A binder for this site on an LpdD-like chaperone-like domain-containing protein from Clostridia faces a mixed chemical problem: a hydrophobic patch on the target's helices is bordered by lysines, arginines and glutamates, so nonpolar surface has to be covered right beside charges that need water or a partner. All structures and binding changes described here are computed, and none has been checked by measurement.

Target sequence: METDNFWEIKKKLTFTEICVEVRRLGDDYHILVSGGECPHIGCTVLAIPRPSLDGSGKMSSTASVLNVTGHKDEEVCRYLAEKVSAGKKTTVVCTGGIHMDGITKEQIAEIVEAMRIIAGEIVDK

The starting design, an 87-residue minibinder: GEVREYKISDIKRDGNNVTATLSRDGEVIAKFSFNLEDRDPSLKEKLSNKVPEDELEDALDEAAFLLSWMYSQYDDDVEEEDVTFKV

Computed backbone of the complex, before any changes:
């Protein structure tokens, strides 16, 4: 069920489907990412916006990361939380993960491209 | 947008510090570095002016994200082969 404050973005890859569920809570965002063989919660990231440290005036974010032992989902959750927090200039929580046994470098590249597109869609909405 | 293909080569890791070379369409564009804990890439050397600055920044950001992800999955095996990606 989609509303102005809840929607999902799906991206079909050659080997899985990525689903990102986005919920607005006032100006803030809660994002759930899933995909791969065994959907699960492998990581939770809180991102808070800040001006970039390079002095350019661009927005960045500061992330706090909680990993589930034995899971390697930080990169995906952190990417979404950081990019949306910086782009929307607000607090973002991203939870979930994408897991594939024996994932190849080409499959990782597909996921990275999808995450960039998804993050852009959220920021632009 | 036209899709642009980039290649990452000369990938080396020292602790959390990663250095690498970025090429576009067979031409070396830049040498860069980033830290696995703080993924803001730094340009070490710009070797071509063919790529606009905003396009270069986007490519470096994606390269750092991609390499960070690969290191989490493959450790130092990431360094054995060049990596390609499209923007």
């Amino acid at each position: 069920m989609e509303t102005d404050n809840f929607w999902e973005i799906k991206k079909k890859l050659t080997f899985t489907e990525i689903c990102v569920e986005v919920r607005r809570l006032g100006d803030d965002y809660h994002i759930l990412v899933s995909g791969g063989e065994c959907p699960h919660i492998g990581c939770t990231v809180l991102a808070i916006p800040r001006p970039s440290l390079d002095g350019s005036g661009k927005m960045s974010s500061t992330a706090s990361v909680l990993n589930v032992t034995g899971h390697k989902d930080e990169e995906v959750c952190r990417y979404l939380a950081e990019k949306v927090s910086a782009g929307k200039k607000t607090t973002v929580v991203c939870t979930g993960g994408i897991h594939m046994d024996g994932i190849t470098k080409e499959q990782i590249a597909e996921i990275v491209e999808a995450m960039r597109i998804i993050a852009g869609e959220i920021v632009d909405k | 947008g036209e899709v642009r293909e980039y290649k990452i080569s000369d990938i080396k890791r020292d602790g959390n510090n990663v250095t690498a070379t970025l090429s576009r369409d067979g031409e070396v564009i830049a040498k860069f570095s980033f830290n696995l804990e703080d993924r803001d890439p730094s340009l070490k050397e710009k070797l071509s002016n063919k790529v606009p600055e905003d396009e270069l920044e986007d490519a470096l950001d994606e390269a750092a994200f991609l390499l960070s992800w690969m290191y989490s999955q493959y450790d130092d095996d990431v360094e054995e082969e060049d990596v390609t990606f499209k923007v």

The binder's first helix lays Phe65, Leu66, Trp69, Met70 and Tyr74 across the patch, while its Glu57, Asp61 and Glu62 pair with the target's Lys58, Lys83 and Arg116. Each round makes one replacement in the parent, the best design so far.

The first round changes Glu57 to Tyr in the interface helix, and predicted affinity stays about level. A salt bridge to the target's Lys58 gives way to glancing contact with that lysine and Asp54. The bridge appears dispensable, but the replacement brings no advantage and is not kept.

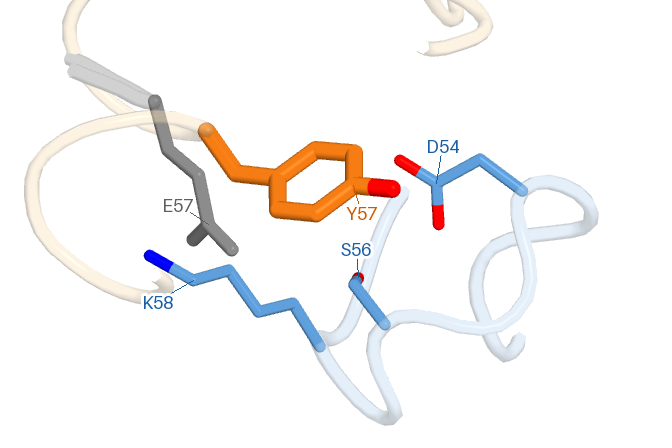
Glu57 to Tyr, with the old side chain gray, the new one orange and the target's Asp54, Ser56 and Lys58 blue. Dashes in these pictures mark polar contacts in a single prediction; the text goes by what most predictions agree on, which may be fewer bonds.

Ser68 to Arg, further along the helix, ranks about the same as the parent. Serine only grazes the target's Glu75, whereas arginine lies against it and forms a salt bridge. Binder Glu37 meanwhile loses a backbone hydrogen bond to target Arg78, which may offset the gain. Serine stays.

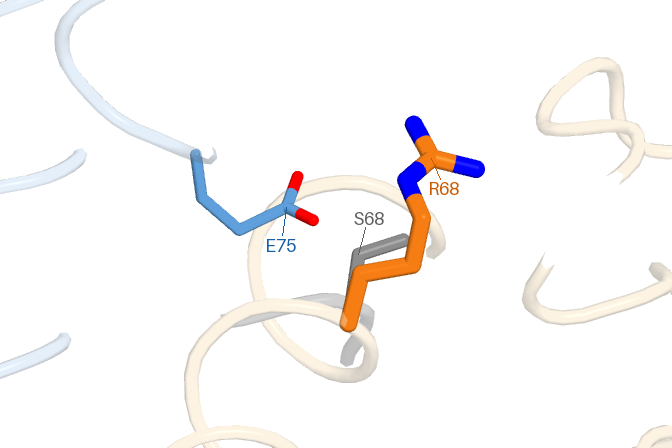
Ser68 to Arg beside the target's Glu75.

Glu62 to Asp, in the same helix, gives a far better predicted binder. Both acids rest against the target's Val112 and pair with its Arg116, so the local contacts do not explain the size of the gain. Elsewhere, binder Asp40 gains a salt bridge to target Arg50 and binder Lys86 a backbone hydrogen bond to target Arg116, while the binder's Gln73 and Asp77 lose contacts. The shorter acid may let the binder settle more favorably. This design becomes the parent.

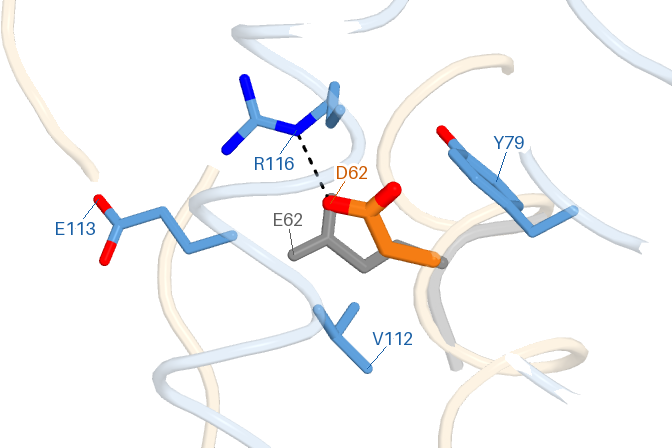
Glu62 to Asp with the target's Tyr79, Val112, Glu113 and Arg116.

With Ala59 to Val, predicted affinity falls, and alanine is retained. Neither residue at this helix position keeps contact with the target, so the effect is probably indirect: beta-branched valine generally suits helices less well. The new links from the binder's Asp40 and Lys86 disappear, and its Tyr74 comes away from target Ile108.

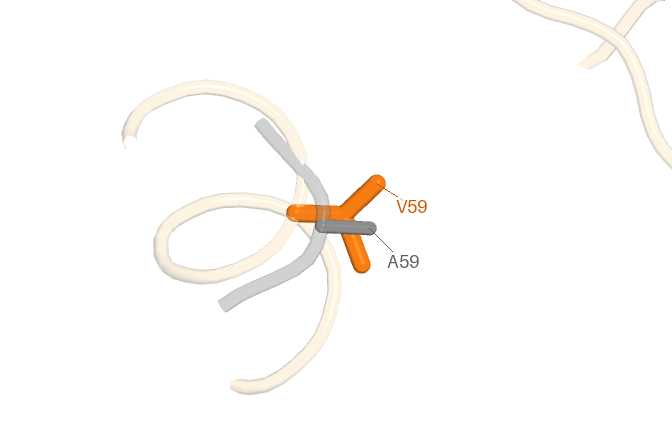
Ala59 to Val, with no target residue close enough to draw.

Asp77 to Trp, in the second helix, comes out far behind in the prediction. Aspartate merely brushes the target's Lys105; tryptophan leans on it and adds a backbone hydrogen bond. However, binder Tyr74 loses both its packing and its hydrogen bond with that lysine, suggesting that the bulky ring disturbs a more useful arrangement. The parent stands.

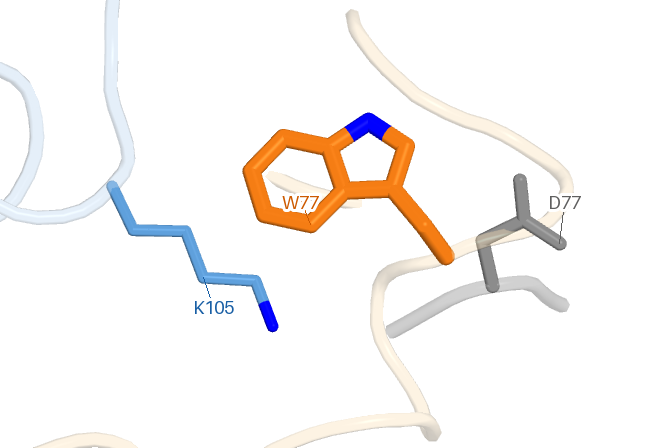
Asp77 to Trp next to the target's Lys105.

Leu66 to Phe, in the middle of the hydrophobic face, ranks far lower and is dropped. The ring meets the same target residues as leucine: Ile108, Ala109 and Val112. Binder Tyr74 again parts from target Ile108, so the extra bulk may keep the helix from seating closely.

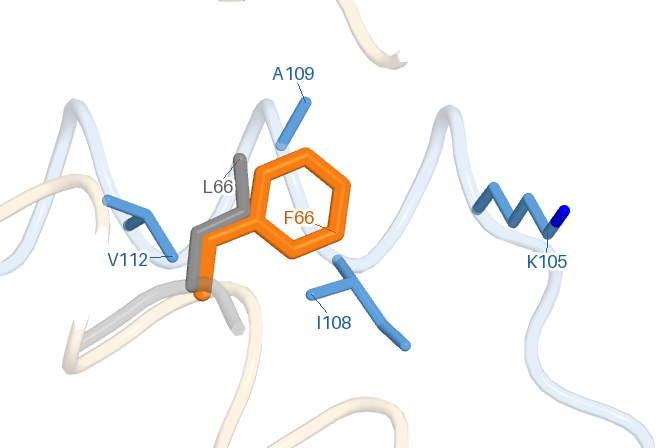
Leu66 to Phe among the target's Lys105, Ile108, Ala109 and Val112.

Tyr74 to Met, toward the end of the interface helix, is predicted to be harmful. Tyrosine hydrogen-bonds to the target backbone at Ile103 and Lys105 and lies against Lys105 and Ile108. Methionine touches the target's Thr104 and Lys105 but gives up the hydrogen bonds and Ile108. Either loss could be responsible, and this round cannot separate them. Tyrosine stays.

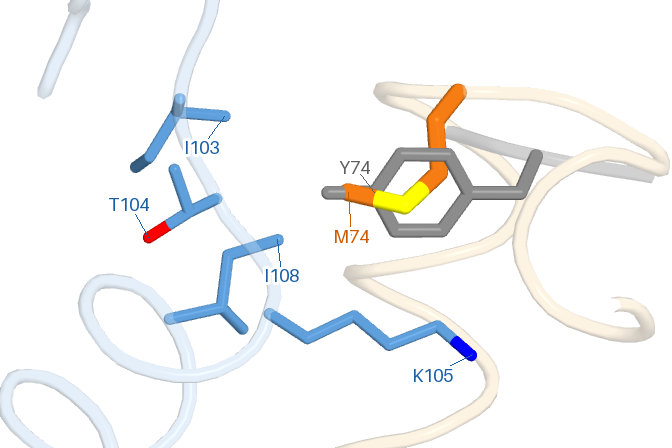
Tyr74 to Met with the target's Ile103, Thr104, Lys105 and Ile108.

Ile29 to Val, in the binder's fourth strand, comes out ahead in the prediction. Neither side chain has a lasting contact with the target, and the interface contacts are unchanged, so they offer no explanation. A smaller side chain may suit the binder's own fold. Val29 joins Asp62 in the parent.

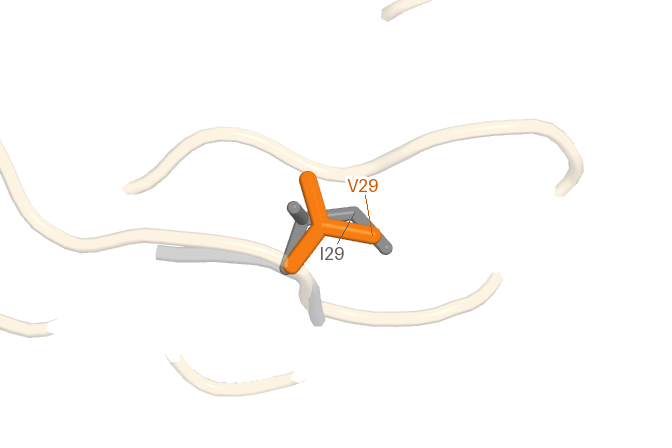
Ile29 to Val, with no target residue near enough to show.

Tried on this new parent, Asp77 to Trp makes a far poorer predicted binder. Tryptophan again turns a faint touch on target Lys105 into packing, and binder Tyr74 again loses its hydrogen bond to that residue's backbone. The repetition supports the idea that tryptophan here interferes with the tyrosine, and aspartate is retained.

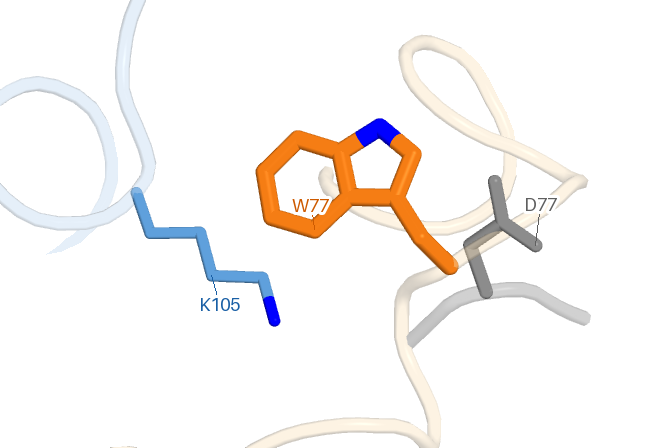
Asp77 to Trp in the Val29 parent, beside the target's Lys105.

Predicted affinity falls sharply with Met70 to Lys in the interface helix. Methionine rests on the target's Lys105 and Ile108; lysine loses that packing and brings a positive charge close to Lys105. Neighboring binder Tyr74 also loses its hold on both residues. Repulsion and lost nonpolar cover probably act together, and the replacement is discarded.

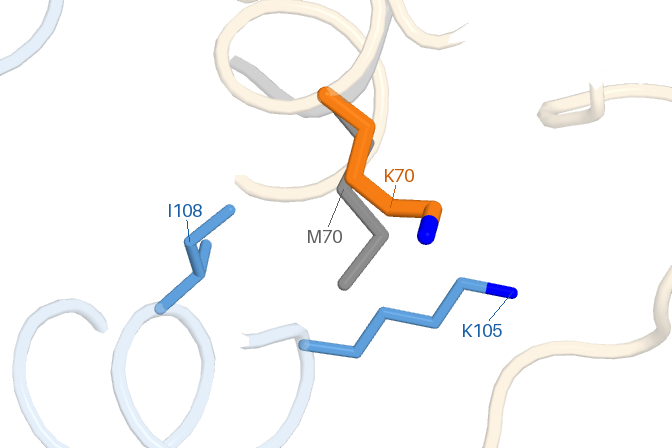
Met70 to Lys near the target's Lys105 and Ile108.

Leu66 to Ile is predicted to be harmless, though no improvement. The isomer still reaches the target's Ile108, Ala109 and Val112, although some contacts shift elsewhere. An aliphatic side chain of the same volume seems sufficient despite its different branching. The parent keeps leucine.

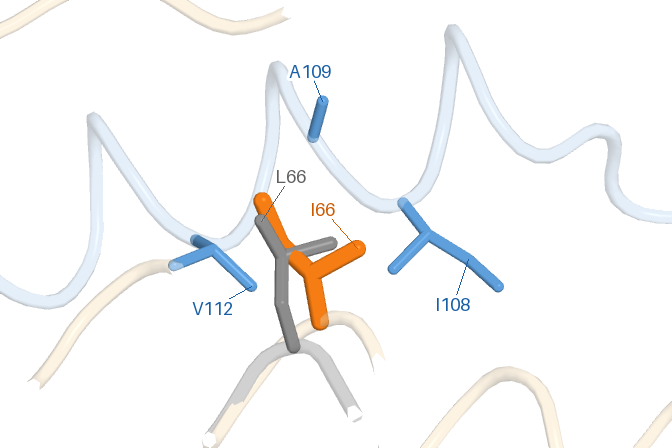
Leu66 to Ile against the target's Ile108, Ala109 and Val112.

Leu66 to Val ranks far lower and is not kept. Of leucine's target partners only Val112 remains, and binder Tyr74 loses its contact with target Ile108 and its hydrogen bond to the Lys105 backbone. Since isoleucine is also beta-branched and is tolerated, size is the likelier cause: valine appears too short, and phenylalanine too large.

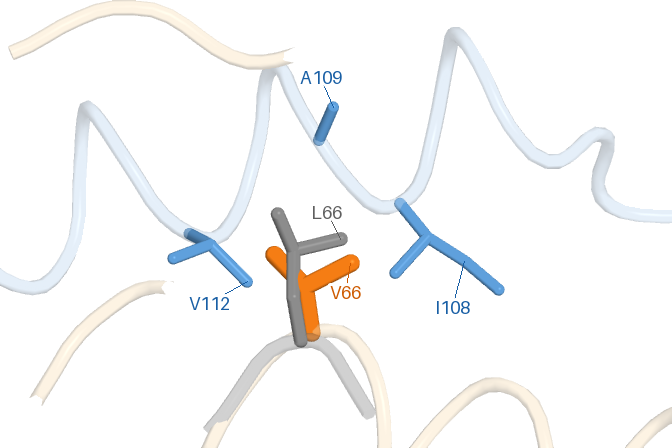
Leu66 to Val with the target's Ile108, Ala109 and Val112.

Leu36 to Lys, in a binder loop, leaves predicted affinity essentially unchanged. Leucine scarcely reaches the target's Arg78, while the lysine variant makes a backbone hydrogen bond to it, and binder Arg39 gains a salt bridge to target Glu82. Such polar contacts may do little more than replace interactions with water. The parent is unchanged.

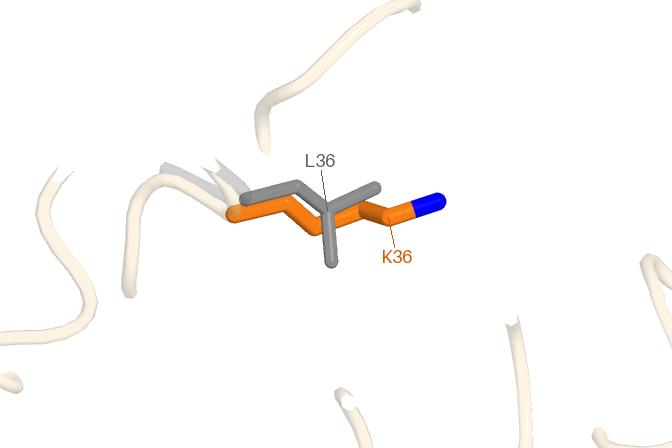
Leu36 to Lys, shown without any target residue.

Phe65 to Leu, on the hydrophobic face of the helix, is predicted to be very harmful. The ring spans the target's Glu75, Val76, Tyr79, Val112 and Met115, whereas leucine no longer reaches Val76 or Met115. It probably leaves this broad pocket underfilled, and new polar contacts from the binder's Asp54 and Ser68 do not make up the deficit. Phenylalanine stays.

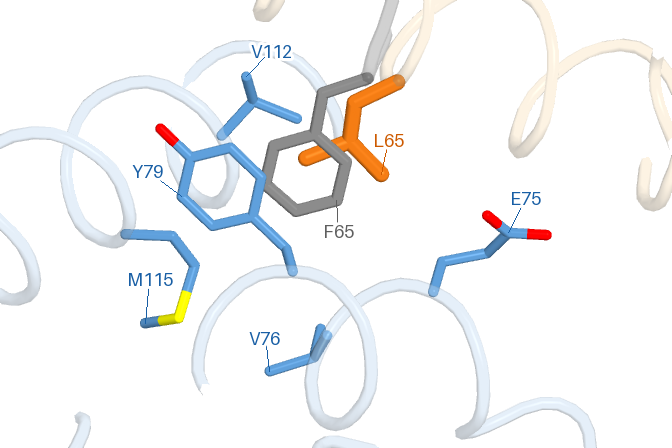
Phe65 to Leu among the target's Glu75, Val76, Tyr79, Val112 and Met115.

Tyr74 to Phe comes out about even in the prediction, so tyrosine remains. The hydrogen bonds to the target backbone vanish, but the ring still lies against the target's Lys105 and Ile108 and also meets Thr104. Taken with the methionine result, this suggests that aromatic packing matters more here than the hydroxyl.

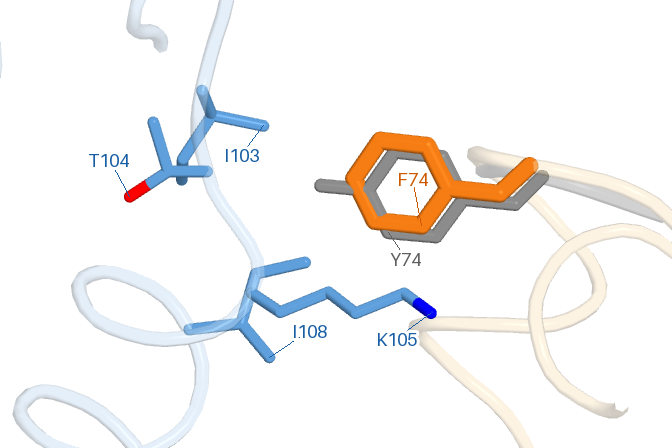
Tyr74 to Phe with the target's Ile103, Thr104, Lys105 and Ile108.

Asp40 to Lys, a charge reversal in a binder loop, ranks alongside the parent and is not adopted. Aspartate pairs with the target's Arg50 and hydrogen-bonds to its Ser60; lysine pairs with target Glu82 instead. With partners of both signs nearby, this position seems able to use either charge.

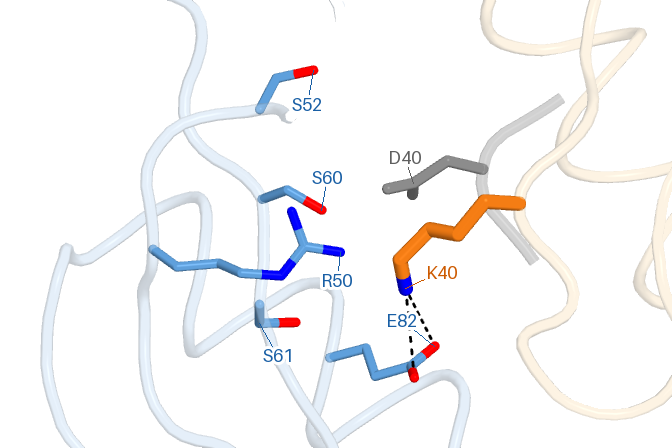
Asp40 to Lys with the target's Arg50, Ser52, Ser60, Ser61 and Glu82.

The best design overall carries Glu62 to Asp and Ile29 to Val, and is a far better predicted binder than the start: GEVREYKISDIKRDGNNVTATLSRDGEVVAKFSFNLEDRDPSLKEKLSNKVPEDELEDALDDAAFLLSWMYSQYDDDVEEEDVTFKV

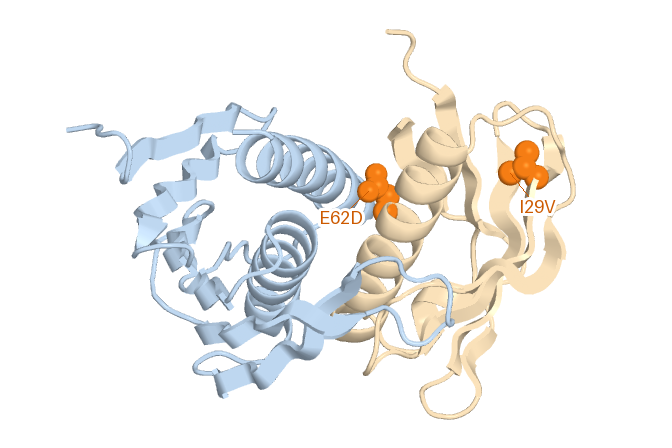
The final complex, with the target pale blue, the binder pale orange and the binder's Val29 and Asp62 side chains as orange spheres.

For this target, the predictions favor a helix with closely fitted nonpolar side chains: phenylalanine at binder position 65, leucine or isoleucine at 66, methionine over lysine at 70, and tyrosine or phenylalanine at 74. Binder Trp69 also covers the target's Val76, Ile108 and Ile111, although no replacement tests it. Contact between the ring at 74 and target Ile108 is worth preserving, since many lower-ranked variants lose it.

At the edge of the patch, the predictions strongly favor aspartate over glutamate at binder position 62, facing target Arg116, and away from the interface they favor valine over isoleucine at 29. Binder positions 36, 40, 57 and 68 tolerate the replacements tried, without predicted benefit from new salt bridges. The changes to avoid are those modelled as harmful: leucine at 65, phenylalanine or valine at 66, a positive charge at 70 beside target Lys105, methionine at 74, tryptophan at 77 and valine at 59.